Target: Antibiotic biosynthesis monooxygenase, MKKLGLLITVKAKKEKGDDVKAFLSNAVNLAREEKETITWYSFQIDESTFGIFDTFEDESGREAHLNGKIAKELMENAPELLAEEPSIKKIDVMSSK
Starting design, an antibody Fv given as heavy-chain then light-chain: VH: EVQLLESGGGLVQPGGSLRLSCAASGFTFSRFAMSWVRQAPGKGLEWVSAIGGMGNEIYYADSVKGRFTISRDNSKNTLYLQMNSLRAEDTAVYYCAKGPNLLYKPDFWGQGTLVTVSS VL: DIQMTQSPSSLSASVGDRVTITCRASQSISHDLNWYQQKPGKAPKLLIYAASLLESGVPSRFSGSGSGTDFTLTISSLQPEDFATYYCQQDYTIPLTFGQGTKVEIK

Here is the predicted structure of the unmutated complex.
């Protein structure tokens, strides 16, 4: 059951948009290894603005994701790729299909 | 292993200033949010301020806004707290704390440095 | 600001006892509740995060439960090294706020 989610938004540095796009496109492979991550989407809003939306059954799965390889690699690459710290919003999923 | 070592505490008169430092090691400093939490003698814990790993997001408790300035120097792995216009109620042990990736919650704390504001 | 209220303020218990400490938030904080242990003269140490998840290296006799406004820390069998003050803390919103603390004394 998809009860909880995360909405993560990142802003790429000038001329790093393609690198952020590549990072997020490849991150799905790590997401597939996360047993407690129910759905995982990466998305692009504009040339420099990207995000991740994912869902979990409970707090255990969400905290595991926040401490997982995707989060670690995102923060390791942030000084090179991102103009500012990622925005992270914890979400209660109200409805889904 | 993670280590945080605070310094710069001491005795100061009301209205005075102090600058606290926190030397960090054992982790990639720039990837983690950092915070200051204080504890008045015999009292509980009070969050004071936080700063994001890249230094862009900065937050203060209302009790210190306008008087305290948090900053970091990622090239020196050091967190700072500039404290101005000090008051008696600022007397406390000041702890430097590391957040986990992406979050500001303290998950590792230094030993603290004592600030005493007294005439 | 979200006020965090702990109960009791202090308690005395014997080694082997089950100890329960409660924490109430002034408004819902979902599961965004942490528990810290602080021994005299030492910095606080994180025990439980996200209301119920055990921090690495923390003995399994510690457990947390609750969501919304009511939260509980349980020590299933109190040990001599558990003599300390325990704090809850919400990280749902800034400013981060702590409960006033619960001192656990060994008889």
């Amino acid at each position: 059951m998809k009860k909880l989610g995360l909405l993560i938004t990142v802003k790429a540095k000038k001329e790093k948009g393609d690198d952020v796009k590549a990072f997020l496109s490849n991150a799905v492979n790590l997401a597939r290894e996360e047993k407690e991550t129910i759905t995982w989407y990466s998305f692009q809003i504009d040339e420099s603005t990207f995000g991740i939306f994912d869902t979990f059954e409970d707090e255990s799965g969400r905290e595991a994701h926040l401490n997982g390889k995707i989060a670690k690699e995102l923060m390791e690459n942030a000084p090179e790729l991102l103009a500012e710290e990622p925005s992270i919003k914890k979400i209660d999923v109200m409805s889904s299909k | 292993e993670v280590q945080l070592l605070e310094s710069g505490g001491g005795l100061v008169q009301p209205g005075g200033s102090l600058r606290l430092s926190c030397a960090a090691s054992g982790f990639t400093f720039s990837r983690f949010a950092m915070s200051w939490v204080r504890q008045a003698p015999g009292k509980g814990l009070e969050w004071v301020s936080a700063i994001g790993g890249m230094g862009n997001e900065i937050y203060y408790a209302d009790s210190v806004k306008g008087r305290f300035t948090i900053s970091r120097d990622n090239s020196k792995n050091t967190l700072y707290l500039q404290m101005n216009s000090l008051r008696a109620e600022d007397t406390a042990v000041y702890y430097c704390a590391k957040g986990p990736n992406l979050l500001y919650k303290p998950d590792f704390w230094g030993q603290g440095t004592l600030v005493t504001v007294s005439s | 600001d979200i006020q965090m209220t702990q109960s009791p303020s202090s308690l005395s218990a014997s080694v082997g006892d089950r100890v329960t400490i409660t924490c109430r938030a002034s408004q819902s904080i979902s599961h965004d509740l942490n528990w810290y242990q602080q021994k005299p003269g030492k910095a606080p140490k994180l025990l439980i995060y996200a209301a119920s998840l055990l921090e690495s290296g923390v003995p399994s006799r510690f457990s947390g439960s609750g969501s919304g406004t009511d939260f509980t820390l349980t020590i299933s069998s109190l040990q001599p090294e558990d003599f300390a003050t325990y704090y809850c803390q919400q990280d749902y919103t800034i400013p981060l706020t702590f409960g006033q603390g619960t001192k656990v004394e060994i008889k």

Every structure, contact and effect on binding described here is computed, taken from the interface scoring of a structure prediction model, and none has been measured. Residues are numbered sequentially along each chain.

The first design carries a single substitution in CDR-H1, heavy-chain R31→H, and it is predicted to improve binding. In the starting design, R31 lies against target M75 and E76. H31 keeps both of those contacts and adds hydrogen bonds to E76, one to its side chain and one to its backbone. The likely gain is that a smaller polar ring still covers M75 while pairing more fully with E76. H31 is carried forward into the current lead.

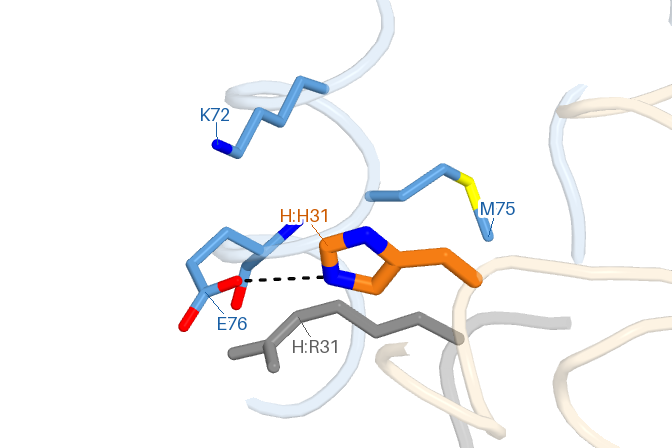
Heavy-chain R31→H beside target K72, M75 and E76, with the old side chain in gray, the new one in orange and the target residues in blue. Only one of the repeated predictions is pictured each time, with dashes for its possible hydrogen bonds; only those that persist from model to model count as bonds in the text.

Next comes heavy-chain L102→N, in CDR-H3. The predicted effect is negative. L102 packs against target M75, P86 and I88, a largely nonpolar surface. N102 stays near these residues and E85 but makes only slight contact with them. The neighboring heavy-chain N101 picks up a hydrogen bond to the backbone of target L66, which evidently does not make up the difference. The probable reason is polarity: asparagine offers little to a greasy patch that leucine covers well. The current lead keeps L102.

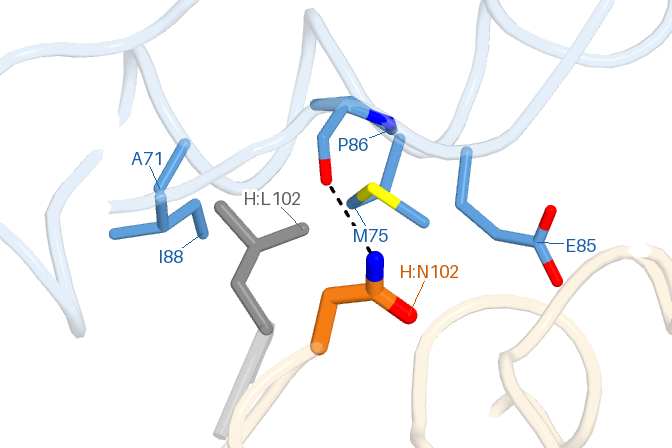
Heavy-chain L102→N beside target A71, M75, E85, P86 and I88.

The third design tests heavy-chain M54→R in CDR-H2, and it is predicted to diminish binding severely. M54 packs on target A78, E84 and E85, and its backbone hydrogen-bonds to E85. With R54 the model no longer places the antibody reliably, so there are no new contacts to read. A positive charge near two glutamates might look attractive, but M54 also rests on the small, nonpolar A78, and a long charged side chain may suit that spot poorly. M54 stays.

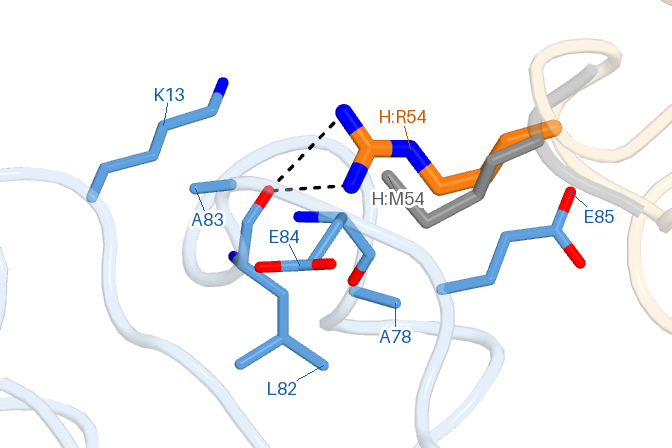
Heavy-chain M54→R beside target K13, A78, L82, A83, E84 and E85.

Four substitutions then arrive together: heavy-chain G52→N, N56→Y and E57→R, all in CDR-H2, and light-chain Y49→K in the framework. The combination is predicted to be strongly deleterious. In the current lead, G52 just grazes target E85, N56 packs on E84 and E85, E57 packs on E85, and light-chain Y49 packs on E63. N56 and E57 also each hydrogen-bond to E85 through their backbones. None of this can be followed into the new design, whose pose is unreliable. The loss belongs to the group, and nothing here shows which member causes it. All four are dropped.

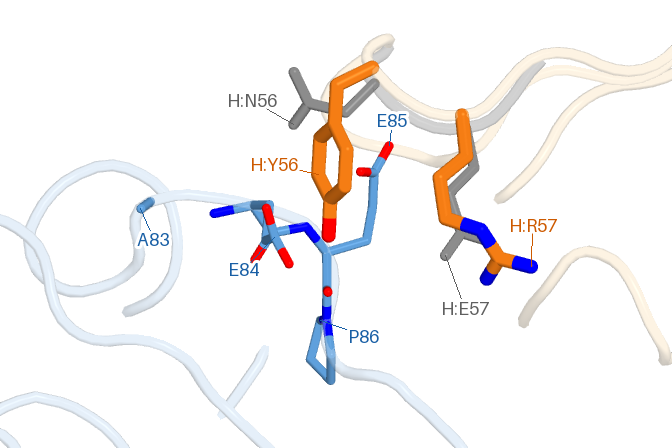
Heavy-chain N56→Y and E57→R, laid onto the earlier design's pose, beside target A83, E84, E85 and P86.

Heavy-chain L103→P, in the middle of CDR-H3, is predicted to impair binding by a wide margin. L103 makes only glancing contact with target L66 and K90, so the loss of its side chain alone hardly accounts for so large an effect. Proline restricts the backbone, and a plausible explanation is that the loop can no longer take the shape its neighbors need. The model gives no dependable placement that would confirm this. The current lead retains L103.

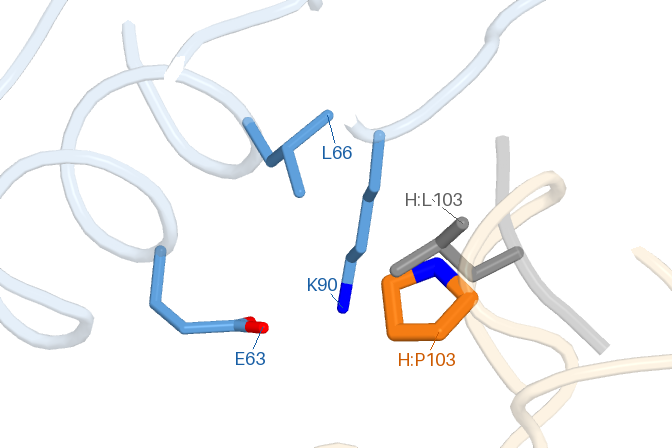
Heavy-chain L103→P beside target E63, L66 and K90.

A second proline is tried in CDR-H2, as heavy-chain G52→P. Predicted binding is weaker, though this time the pose survives. P52 actually touches target E85 more than G52 does, packing against it. What disappears is a set of backbone hydrogen bonds to E85 from heavy-chain G55, N56 and E57. The rigid residue has probably shifted the loop, trading several polar contacts for one patch of packing. G52 remains in place.

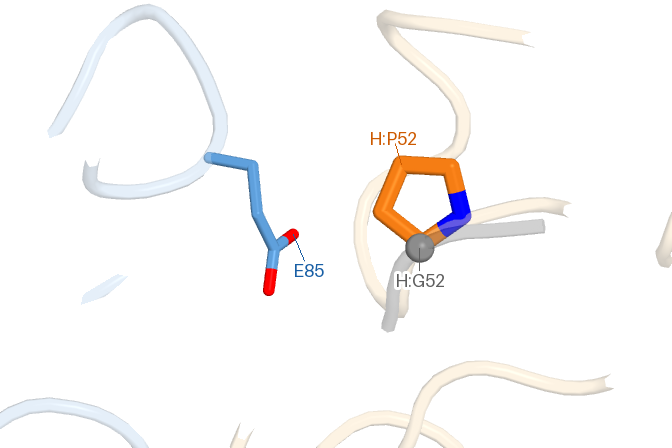
Heavy-chain G52→P beside target E85.

The next design combines heavy-chain H31→D, G55→E and E57→L with light-chain S30→Y, and it is predicted to be far worse than the current lead. Before the change, H31 packs on target M75 and E76 and hydrogen-bonds to E76. G55 and E57 reach E85 through backbone hydrogen bonds, and light-chain S30 lies at the edge of contact with D92. Afterward, no trustworthy interface is modelled. Two of the new residues, D31 and E55, bring negative charge toward target glutamates, which may contribute, but the four changes cannot be separated. None is kept.

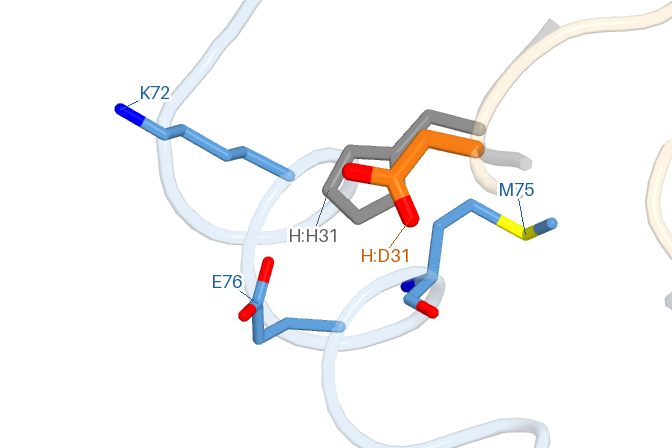
Heavy-chain H31→D, laid onto the earlier design's pose, beside target K72, M75 and E76.

Heavy-chain P100→K, in CDR-H3, is predicted to be beneficial. P100 only brushes target N67, and K100 only brushes E63, so the direct contact stays small. More changes around it: heavy-chain N101 gains a hydrogen bond to E63, and L103 now packs on I88. Against that, heavy-chain K105 comes close to the like-charged K90. Placing a positive charge near the acidic E63 is a reasonable source of the gain, alongside the better-engaged neighbors. K100 joins H31 in the current lead.

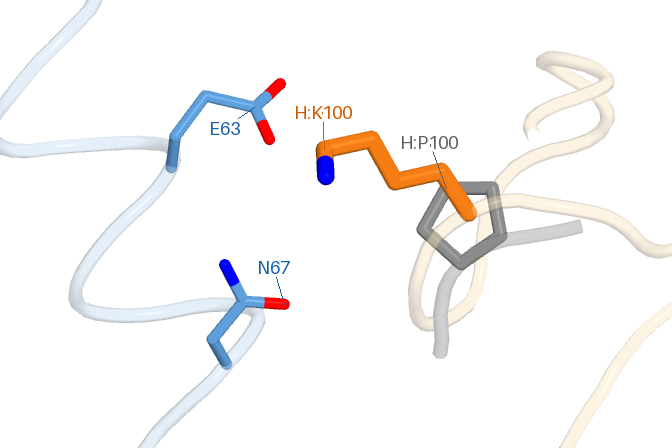
Heavy-chain P100→K beside target E63 and N67.

With N101 now bonded to E63, the following design replaces it: heavy-chain N101→L. This is predicted to impair binding. N101 hydrogen-bonds to target E63 and packs on L66; L101 turns instead to N67, A71 and K72. Elsewhere, heavy-chain E57 packs on E85 but sets two negative charges near each other, and L103 loses its packing on I88. The added nonpolar contact seems not to repay the lost hydrogen bond in this setting. N101 is retained.

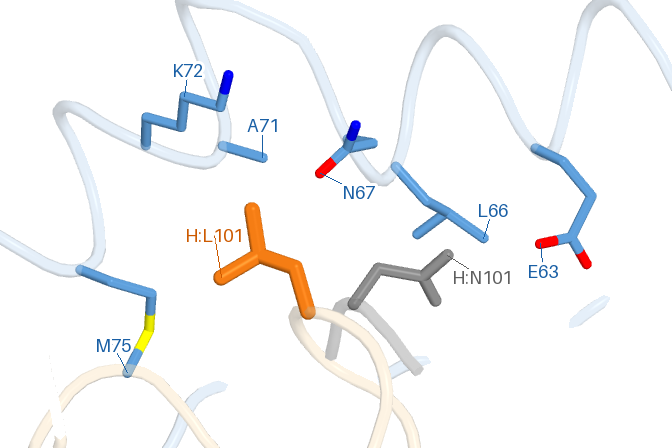
Heavy-chain N101→L beside target E63, L66, N67, A71, K72 and M75.

Heavy-chain E57→R returns, this time alone, and predicted binding is stronger. In the current lead, E57 contributes a backbone hydrogen bond to target E85. R57 keeps that bond, forms a salt bridge with E84, hydrogen-bonds to the backbone of E85 through its side chain, and packs on E85 and S87. Charge is the likely explanation, since a negative residue facing two glutamates becomes a positive one. The same substitution sat in the failed group of four, so its presence there need not have been the problem. R57 is carried forward.

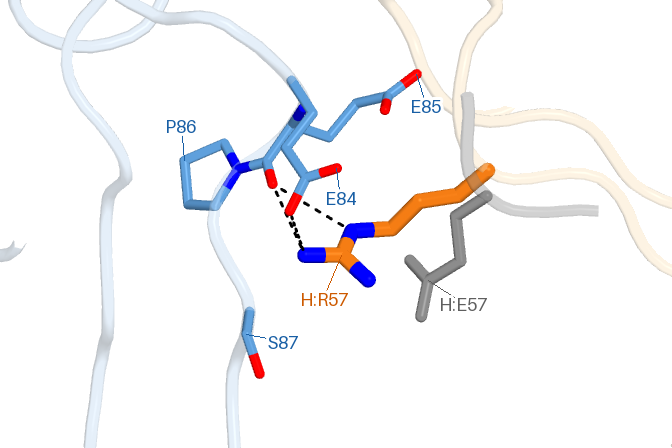
Heavy-chain E57→R beside target E84, E85, P86 and S87.

Position 103 is revisited with heavy-chain L103→Q, and the predicted effect is positive. L103 packs on target I88. Q103 gives that up, hydrogen-bonds to both E63 and K90, and packs on L66. Its neighbor N101 loses hydrogen bonds to E63 and N67 but now packs on N67, and light-chain D32 no longer sits close to the like-charged E59. A polar, uncharged side chain probably suits a site lying between an acid and a base. The current lead now has Q103.

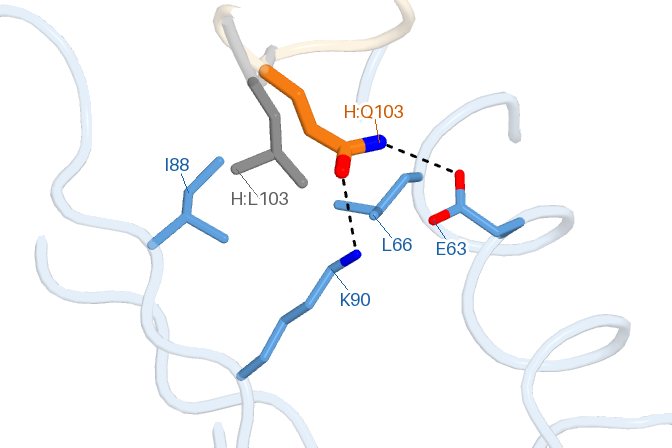
Heavy-chain L103→Q beside target E63, L66, I88 and K90.

On the light-chain, A50→K in CDR-L2 is predicted to diminish binding drastically. A50 packs on target E59 and E63, so lysine would seem to have acidic partners at hand. The model nevertheless finds no placement it can support. Size is one possible reason, because a small residue in close contact is replaced by a long one, but the contacts cannot settle the question. A50 stays.

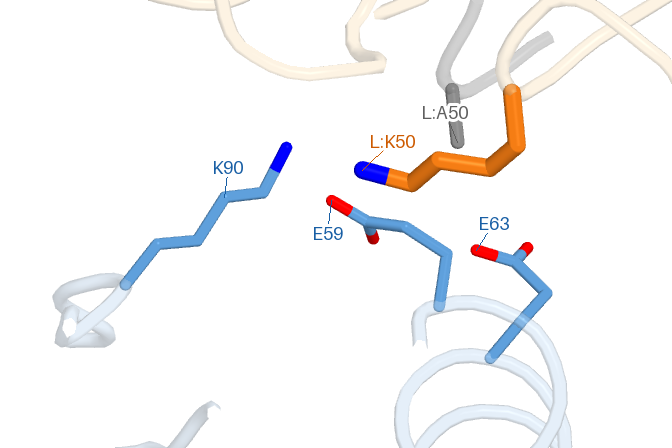
Light-chain A50→K beside target E59, E63 and K90.

Back in CDR-H2, heavy-chain G53→D is also predicted to be strongly deleterious. G53 offers target E85 a backbone hydrogen bond and has no side chain to get in the way. D53 would add a negative charge beside that glutamate, and repulsion is a plausible cause of the loss, although the pose is again too uncertain to inspect. The glycine is kept.

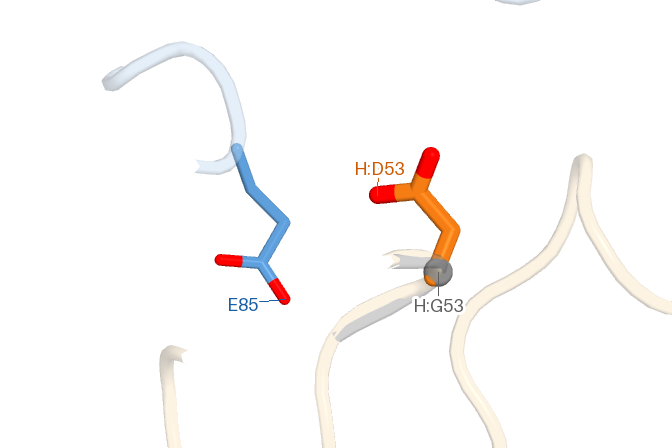
Heavy-chain G53→D beside target E85.

Three residues along the same loop, heavy-chain N56→K is predicted to boost binding. N56 packs on target E84 and hydrogen-bonds to E85 through its backbone. K56 preserves that bond and packs on both E84 and E85. No salt bridge is modelled, but a longer, positively charged side chain lying against two acids is a sensible basis for the improvement. K56 enters the current lead.

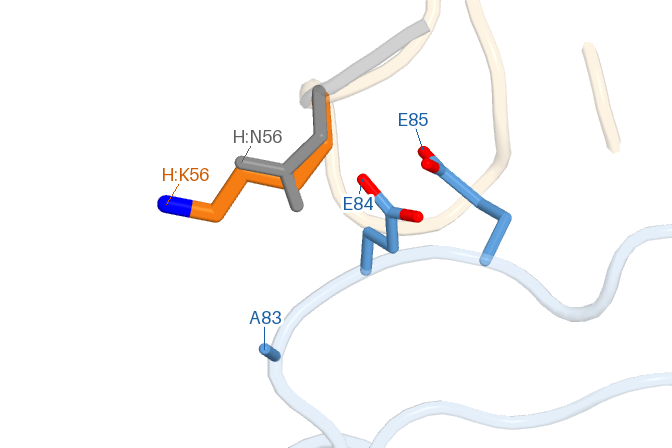
Heavy-chain N56→K beside target A83, E84 and E85.

Another group of four follows: heavy-chain H31→W, M54→L and N101→L, with light-chain H31→S in CDR-L1. Together they are predicted to improve binding. W31 keeps packing on target M75 and E76, adds K72, and holds one hydrogen bond to E76 while losing the one to its backbone. L54 keeps A78, E84, E85 and its backbone bond to E85, exchanging L82 for P79. L101 leaves L66, stays on N67, and reaches A71, K72 and M75. Light-chain S31 still packs on E59, as H31 does, and the unchanged light-chain A50 now also touches E63. Broader nonpolar contact may underlie the gain, but credit goes only to the set. N101→L was unfavorable alone, when N101 still bonded to E63; that bond was already gone from the current lead here, which may be why leucine is now tolerated. All four are kept.

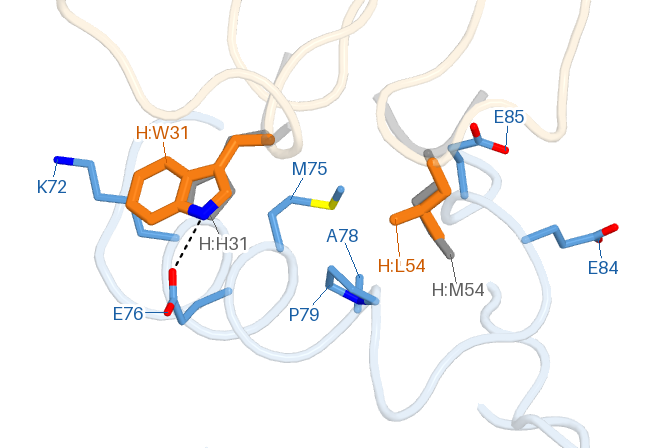
Heavy-chain M54→L and H31→W beside target K72, M75, E76, A78, P79, E84 and E85.

This last design is the best overall, with a confidently modelled interface and predicted binding much stronger than that of the starting design. It differs by heavy-chain R31→W, M54→L, N56→K, E57→R, P100→K, N101→L and L103→Q, and by light-chain H31→S.

Final design, heavy-chain then light-chain: VH: EVQLLESGGGLVQPGGSLRLSCAASGFTFSWFAMSWVRQAPGKGLEWVSAIGGLGKRIYYADSVKGRFTISRDNSKNTLYLQMNSLRAEDTAVYYCAKGKLLQYKPDFWGQGTLVTVSS VL: DIQMTQSPSSLSASVGDRVTITCRASQSISSDLNWYQQKPGKAPKLLIYAASLLESGVPSRFSGSGSGTDFTLTISSLQPEDFATYYCQQDYTIPLTFGQGTKVEIK

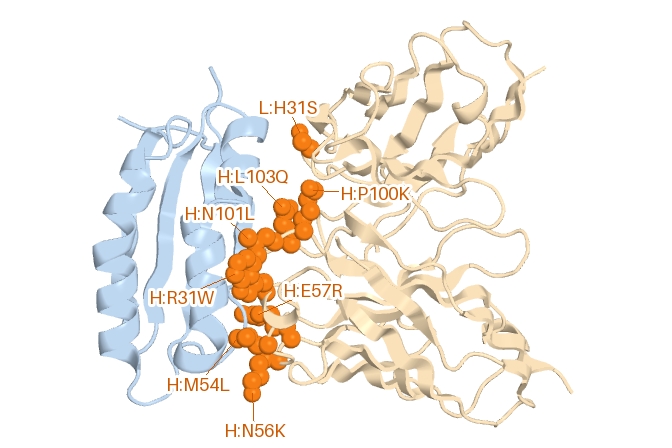
The whole final complex, with the target in pale blue, the antibody in pale orange and the side chains that differ from the starting design as orange spheres.

For this target, the predictions favor a CDR-H2 that meets the acidic pair E84 and E85 with positive charge at heavy-chain 56 and 57, while small, flexible glycines at 52 and 53 leave the backbone free to bond to E85. Position 54 favors a nonpolar side chain: methionine serves, leucine is accepted within a group, and arginine fails. At heavy-chain 31, the predictions favor a ring that covers M75 and bonds to E76; histidine is supported on its own, tryptophan only in company.

In CDR-H3, leucine at 102 suits the nonpolar surface around M75 and I88, and glutamine at 103 suits the space between E63 and K90. Lysine at 100 helps near E63. The best choice at 101 appears to depend on its neighbors. K105, which forms a salt bridge with E63, was never varied, nor was light-chain D32, which forms one with K90, so their importance is only inferred. On the light-chain, a small residue at 50 is favored against E59 and E63.

The predictions advise against proline at heavy-chain 52 or 103, added negative charge near E85, and a polar residue in place of L102. They also caution that positive charge is no universal remedy near this target's acids: it helps at heavy-chain 56, 57 and 100, but not at heavy-chain 54 or light-chain 50.